Q: Which sequences are we starting from?

A: The target is a heme oxygenase from Xanthomonadaceae, possibly a single domain of it: MRALMRDSLSVPDYVQVLRRHHAALAGWEQRESAWLHASGDADWRYQPRSPLLEQDLAALRATPPLPAPAPPLPDAGSRWGMLYVVEGARLGGRLIARQLRQRLPDAAPALSYFELGHADPACWRRFQQRLEQALPTPQSRQAAVDGARAMFAHFHTHFALETAA

The starting design is an 83-residue minibinder: MSEKKKLLYELIDFLFEELKKESGDLKEVYDEAAAAFGYIGLFFFPEYSEAQNFANKLSEIVDKSKTYEEAKKEAKKELDKIV

Predicted structure:
Amino acid sequence: MRALMRDSLSVPDYVQVLRRHHAALAGWEQRESAWLHASGDADWRYQPRSPLLEQDLAALRATPPLPAPAPPLPDAGSRWGMLYVVEGARLGGRLIARQLRQRLPDAAPALSYFELGHADPACWRRFQQRLEQALPTPQSRQAAVDGARAMFAHFHTHFALETAA
Amino acid sequence: MSEKKKLLYELIDFLFEELKKESGDLKEVYDEAAAAFGYIGLFFFPEYSEAQNFANKLSEIVDKSKTYEEAKKEAKKELDKIV
Repeated sequence: MRALMRDSLSVPDYVQVLRRHHAALAGWEQRESAWLHASGDADWRYQPRSPLLEQDLAALRATPPLPAPAPPLPDAGSRWGMLYVVEGARLGGRLIARQLRQRLPDAAPALSYFELGHADPACWRRFQQRLEQALPTPQSRQAAVDGARAMFAHFHTHFALETAA
Repeated sequence: MSEKKKLLYELIDFLFEELKKESGDLKEVYDEAAAAFGYIGLFFFPEYSEAQNFANKLSEIVDKSKTYEEAKKEAKKELDKIV
């Protein structure tokens, strides 16, 4: 992740960014597959991230790592909080994609993950409406907060790691 | 100005530009802004506590601000303190 701050960003550096994202997300998506499929409504549906990361890695002639285990759920109601963190990365992802296009034009064929929802800026608001419906009580909202903390720490663990190369 | 600070300034400008396209009301985009600051923090701050502090401070600024211009100005002032 910190490779994006280097003076000489390279395609191998970006491959590691993609591999760290895949490691963090694929196991969670596998565990939650049925729940994620059922989570949507007429206006918003979860879009799987690991297939996009796999597509991006393939475009750079790289392979995904082994998925990391999904973070433990603090409570069954915490799923919405973990999903909040994943959906919340859309805007941050578009910011990173903009930097990548400027600083590493050779990565342009491999921006499917980071540009998810670029053409659909209202996606977050539709998700937010779904999230509010799913969290009607203080108890459900607290469970979601606990899930969000767990998922954020999970991202930090996988994104902050310096690879041995 | 450090390269890290320059990049964060650019990201702040772009973030509020994108949020403004979604809603003219800053209050309606608070949660999306907060999530974006959390994610961005993971790129710029190696320690978890630093990433958390960045996200919390910038989210508080959005919560307290009445306009996008105020939020952008205050966010950059906060960056001057922590970067």

Q: Where do they meet?

A: The site is mostly helical. The binder's first helix lies along target Leu91, Arg94, Leu95, Arg98 and Gln99. Its second runs from target Tyr84 and Trp124 toward His21 and Phe159, and the following loop reaches target His156. All structures and changes in binding described here come from prediction, with no laboratory measurement.

Q: Each variant is compared with the best design so far, the parent sequence. What does L42A do? Binder Leu42, in the second helix, packs against target Phe152, Phe155, His156 and Phe159.

A: The variant is a better predicted binder and becomes the parent sequence. Alanine keeps contact with target Phe155 and His156, while binder Tyr39 gains contact with Phe155 and binder Ala35 a backbone hydrogen bond to target Tyr84. The smaller side chain may let the helix settle more closely.

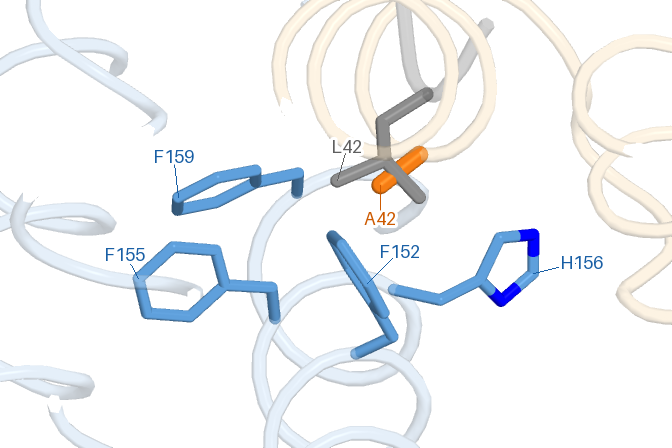
L42A beside target Phe152, Phe155, His156 and Phe159, with the old side chain gray, the new one orange and target residues blue. In every panel, a dashed line is a polar contact in that particular model; the text follows the consensus of the predictions, so the two can differ.

Q: What about E28S with A42I? On the same helix, binder Glu28 forms a salt bridge with target Arg125, and Ala42 touches target Phe155 and His156.

A: The pair is computed to be unfavorable. Serine only grazes target Arg125 and Gln128, while isoleucine restores the contacts leucine had. Either the lost salt bridge or the renewed bulk could be responsible.

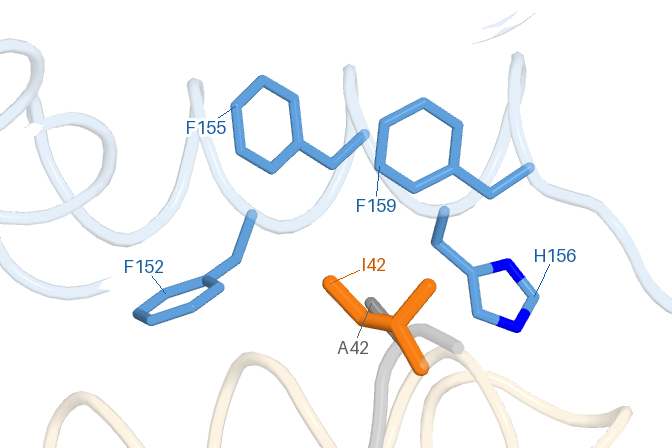
A42I near target Phe152, Phe155, His156 and Phe159.

Q: In the binder's loop, the backbone of Phe45 hydrogen-bonds to target His156. How does F45D fare?

A: It is a far poorer predicted binder, with no reliable placement on the target. Aspartate could make the same backbone bond, so the aromatic ring may matter for supporting the loop's shape.

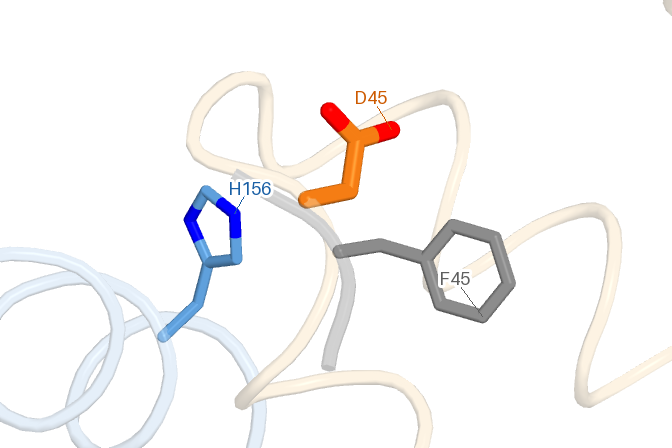
F45D beside target His156.

Q: And E10I with L15F, in the first helix? Binder Glu10 hydrogen-bonds to target Gln99, and Leu15 rests on target Leu91 and Leu95.

A: Together they are computed to be strongly unfavorable. Isoleucine finds no lasting contact, while phenylalanine still touches both leucines. Binder Glu18 moves from target Leu91 to Leu95 and Arg98. The missing hydrogen bond may hurt, or the larger ring may displace the helix.

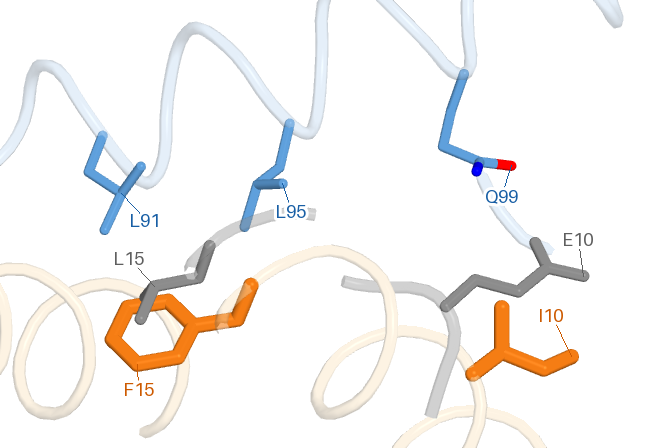
L15F and E10I near target Leu91, Leu95 and Gln99.

Q: Binder Phe43, late in the second helix, sits against target Met1, Leu4, His21, Ile96 and Phe114. What happens with F43K?

A: This is a much poorer predicted binder, and no dependable pose emerges. The surroundings are largely nonpolar, so burying lysine's charge there is probably costly.

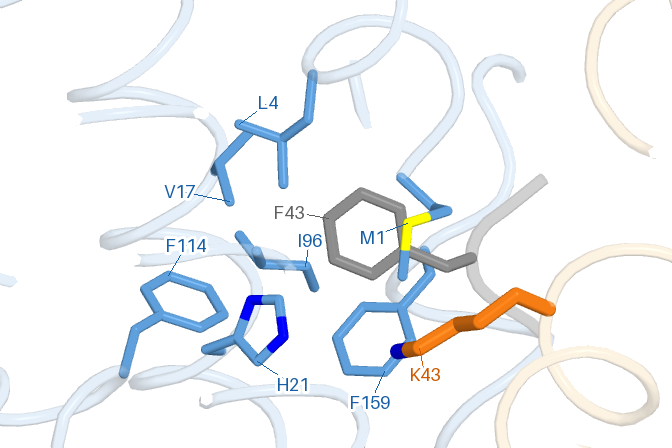
F43K among target residues including Leu4, His21, Ile96 and Phe114.

Q: What of G38I with G41V? These second-helix glycines of the binder only brush target Phe152 and His156, respectively.

A: The combination is computed to be highly unfavorable, leaving the binder's position uncertain. Light contact need not mean spare room: branched side chains could collide with the target or disturb the binder's fold. Their separate effects are unknown.

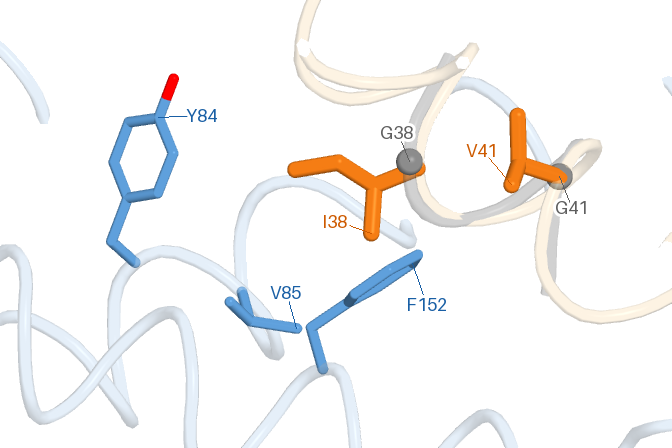
G38I and G41V near target Tyr84, Val85 and Phe152.

Q: Binder Glu32, in that helix too, packs against target Leu91 and Trp124. How does E32W compare?

A: It gives a poorer predicted binder. Tryptophan touches the same residues, so the contacts leave the result unexplained, though glutamate may suit the neighborhood of target Arg125 better.

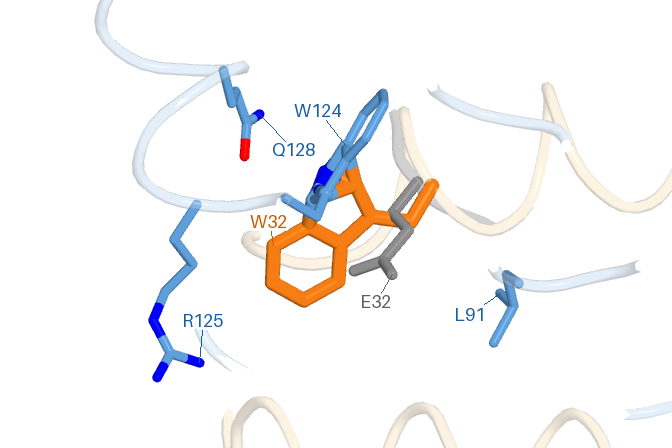
E32W with target Leu91, Trp124, Arg125 and Gln128.

Q: What does F43Y do, adding a hydroxyl to the binder ring that contacts target Met1, Leu4, His21, Ile96 and Phe114?

A: The substitution is computed to be very unfavorable. Tyrosine hydrogen-bonds to target His21 and touches Met1 and Phe159, but leaves Leu4, Ile96 and Phe114. As with lysine, a polar group seems ill suited to this pocket, even when it finds a partner.

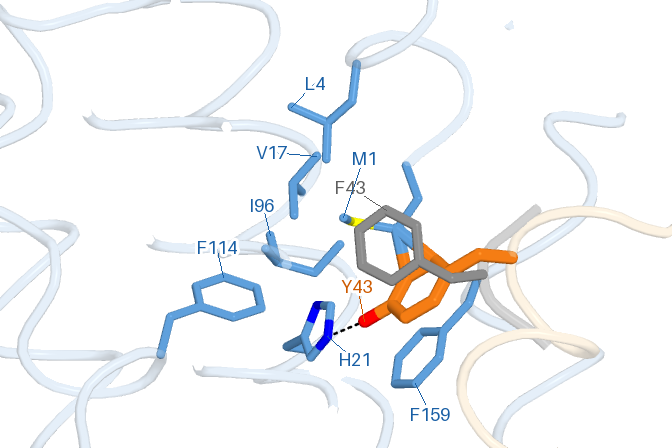
F43Y amid target residues including Met1, His21, Ile96 and Phe159.

Q: Consider E28Y with D31E. Binder Glu28 pairs with target Arg125. Binder Asp31 has a backbone hydrogen bond with target Tyr84, hydrogen-bonds to Gln128, and lies near the like-charged Glu132.

A: The result is a poorer predicted binder. Tyrosine makes no stable contact, and the longer glutamate keeps only the Tyr84 bond. Losing the polar links to Arg125 and Gln128 plausibly contributes, though neither loss is isolated.

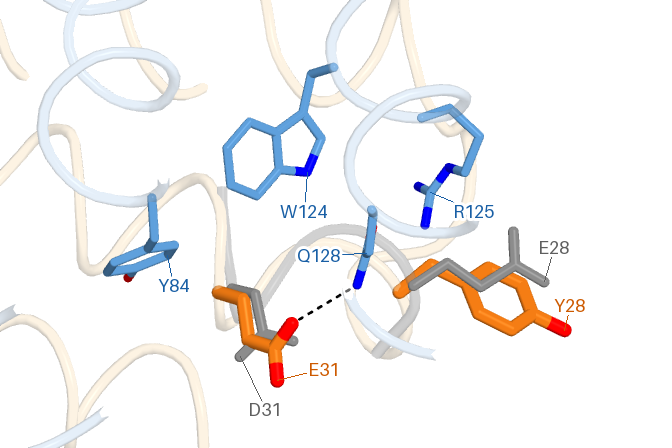
D31E and E28Y near target Tyr84, Trp124, Arg125 and Gln128.

Q: How about E32L with A42Q? Binder Glu32 lies against target Leu91 and Trp124, and Ala42 against target Phe155 and His156.

A: That variant is a far poorer predicted binder. Leucine keeps glutamate's partners. Glutamine hydrogen-bonds to target His156 and touches Phe159, while the backbone bond to His156 passes from binder Phe45 to Tyr48. Crowding at position 42 would fit the other variants there, but the lost charge at 32 could also matter.

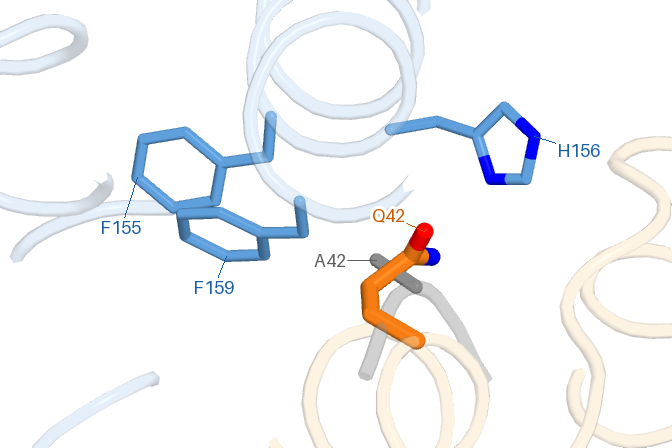
A42Q next to target Phe155, His156 and Phe159.

Q: Binder Glu22, at the end of the first helix, makes a salt bridge with target Arg94. What follows from E22L?

A: It is computed to be strongly unfavorable. Leucine touches target Pro121 instead, binder Leu19 loses target Leu91, and binder Glu28 loses target Arg125. The acid may help position this end of the binder among the target's arginines.

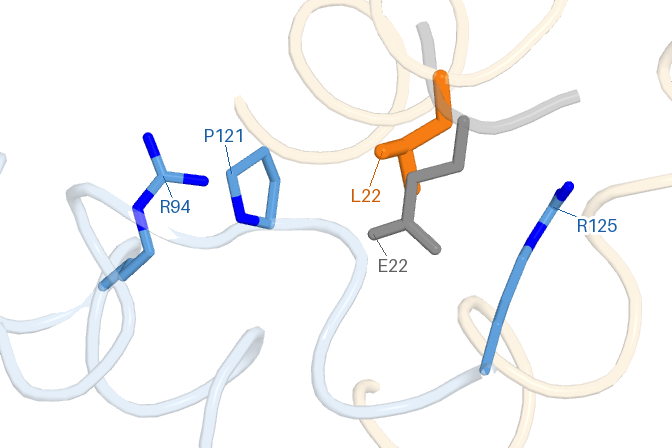
E22L with target Arg94, Pro121 and Arg125.

Q: And F44M? Binder Phe44 closes the second helix and packs against target Met5 and Ile96.

A: Predicted binding is essentially unchanged, and the parent sequence stays. Methionine keeps the Met5 contact without Ile96, suggesting that a flexible nonpolar side chain can stand in for the ring.

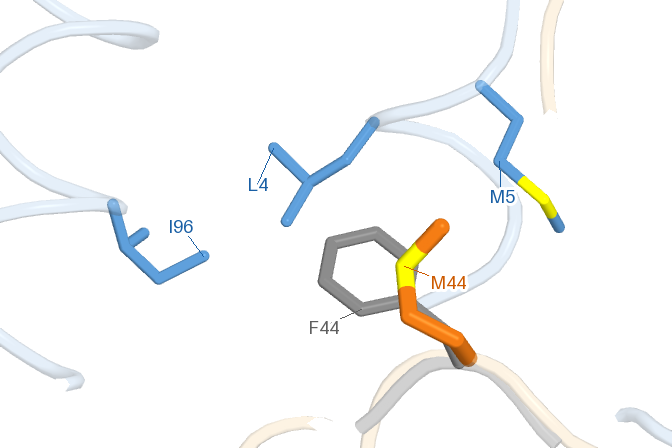
F44M near target Leu4, Met5 and Ile96.

Q: Near the binder's N-terminus, Glu3 is close to the like-charged target Asp7, and Lys4 touches target Met5. What do E3V and K4R do together?

A: They yield a much poorer predicted binder that cannot be placed with confidence. The contacts offer no clear reason, since valine removes a possible repulsion and arginine preserves the positive charge.

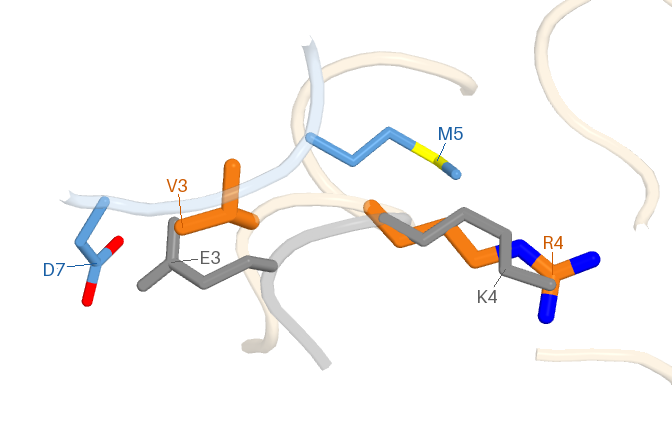
E3V and K4R beside target Met5 and Asp7.

Q: What about F44Y with P46Q? Binder Phe44 contacts target Met5 and Ile96, and the backbone of Pro46, in the loop, hydrogen-bonds to target His156.

A: This pair is computed to be highly unfavorable. Tyrosine keeps Met5 and hydrogen-bonds to target Gln99, while glutamine keeps the backbone bond and adds one to target Arg2. However, binder Leu7 loses target Leu4 and Gln99, and binder Glu28 loses its salt bridge. The new bonds may come at the expense of the overall fit, or the loop may need proline's rigidity.

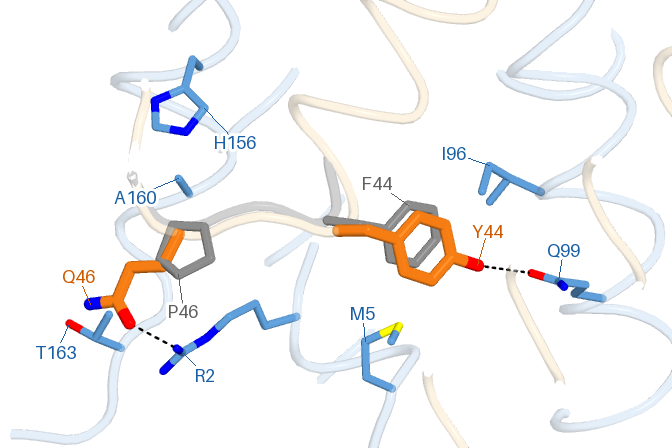
P46Q and F44Y with target residues including Arg2, Met5, Gln99 and His156.

Q: In the first helix, binder Glu18 and Leu19 both touch target Leu91, and Glu18 forms a salt bridge with target Arg94. How do E18Q and L19V fare?

A: The variant is a poorer predicted binder, and its pose shifts. Glutamine offers Arg94 only a neutral hydrogen bond, and the shorter valine has no consistent partner. Both leave Leu91, so either could loosen the helix's hold.

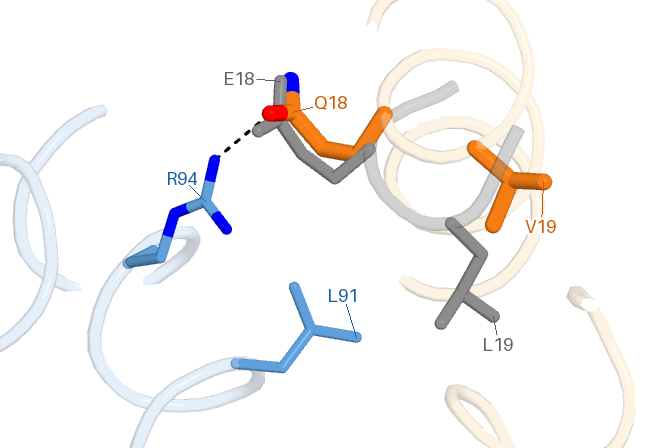
E18Q and L19V beside target Leu91 and Arg94.

Q: Binder Phe14, on that same helix, lies against target Leu95 and Arg98. What is the effect of F14E?

A: It is computed to be favorable, and joins L42A in the parent sequence. Glutamate still packs against Leu95 and forms a salt bridge with Arg98, as binder Glu18 now does too. An acid probably suits this arginine-rich edge because its carbon chain can touch the leucine while its tip meets the charge.

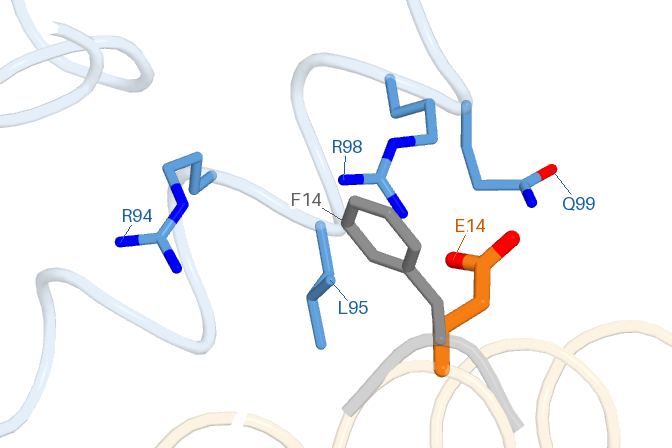
F14E with target Arg94, Leu95, Arg98 and Gln99.

Q: What about F43L with K73E? Binder Phe43 now contacts target Leu4, His21, Ile96 and Phe114. Binder Lys73, in the fourth helix, has no persistent target contact.

A: The variant is a better predicted binder, and both substitutions are kept. Leucine packs against target Phe159 in place of those partners, while Glu73 remains off the interface. Leucine, nonpolar unlike lysine and without tyrosine's hydroxyl, may fit more comfortably. An indirect effect of the charge reversal is also possible, so neither substitution can take the credit alone.

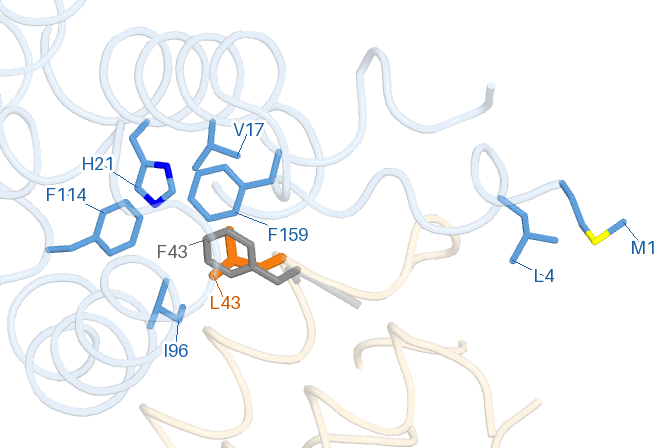
F43L among target residues including Leu4, His21, Ile96 and Phe159.

Q: Which design is best overall?

A: The one carrying F14E, L42A, F43L and K73E, a far better predicted binder than the start, with a confidently modelled interface: MSEKKKLLYELIDELFEELKKESGDLKEVYDEAAAAFGYIGALFFPEYSEAQNFANKLSEIVDKSKTYEEAKEEAKKELDKIV

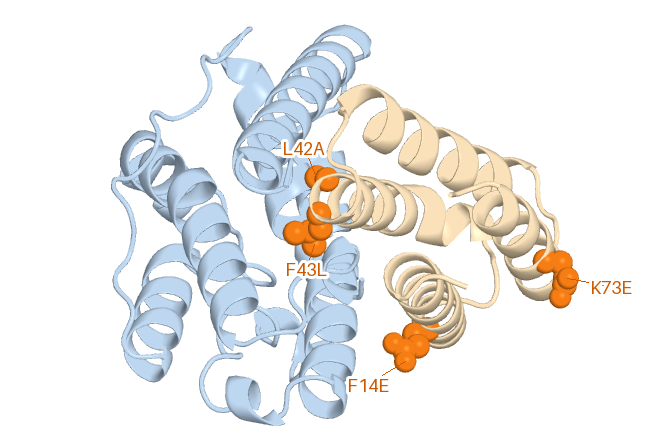
The final complex, with the target pale blue, the binder pale orange and side chains that differ from the start as orange spheres.

Q: What does this target want from a binder?

A: The predictions favor a nonpolar strip edged with acids. Binder Leu11, Leu15 and Leu19 cover target Leu91, Leu95 and Ile96. Beside them, binder Glu18 pairs with target Arg94 and Arg98, and Glu10 with Arg103 and Gln99. Glutamate is preferred to phenylalanine at binder position 14, though in the final model it bonds to target Gln99 instead of Arg98. Binder Glu22 also seems worth keeping, although its salt bridge is absent from that model.

On the second helix, binder Glu32 meets target Leu91 and Trp124, Ala35 lies against target Tyr84 and Gly88, and Tyr39 hydrogen-bonds to target His21 while packing against Phe155 and Phe159. The predictions favor a small residue at binder position 42 and nonpolar ones at 43 and 44, followed by Phe45 and Pro46, whose backbones hold target His156.

They argue against polar groups at 43, aspartate at 45, tryptophan at 32, and enlarging the glycines at 38 and 41 together. Extra bulk or a new hydrogen bond does not by itself improve predicted binding.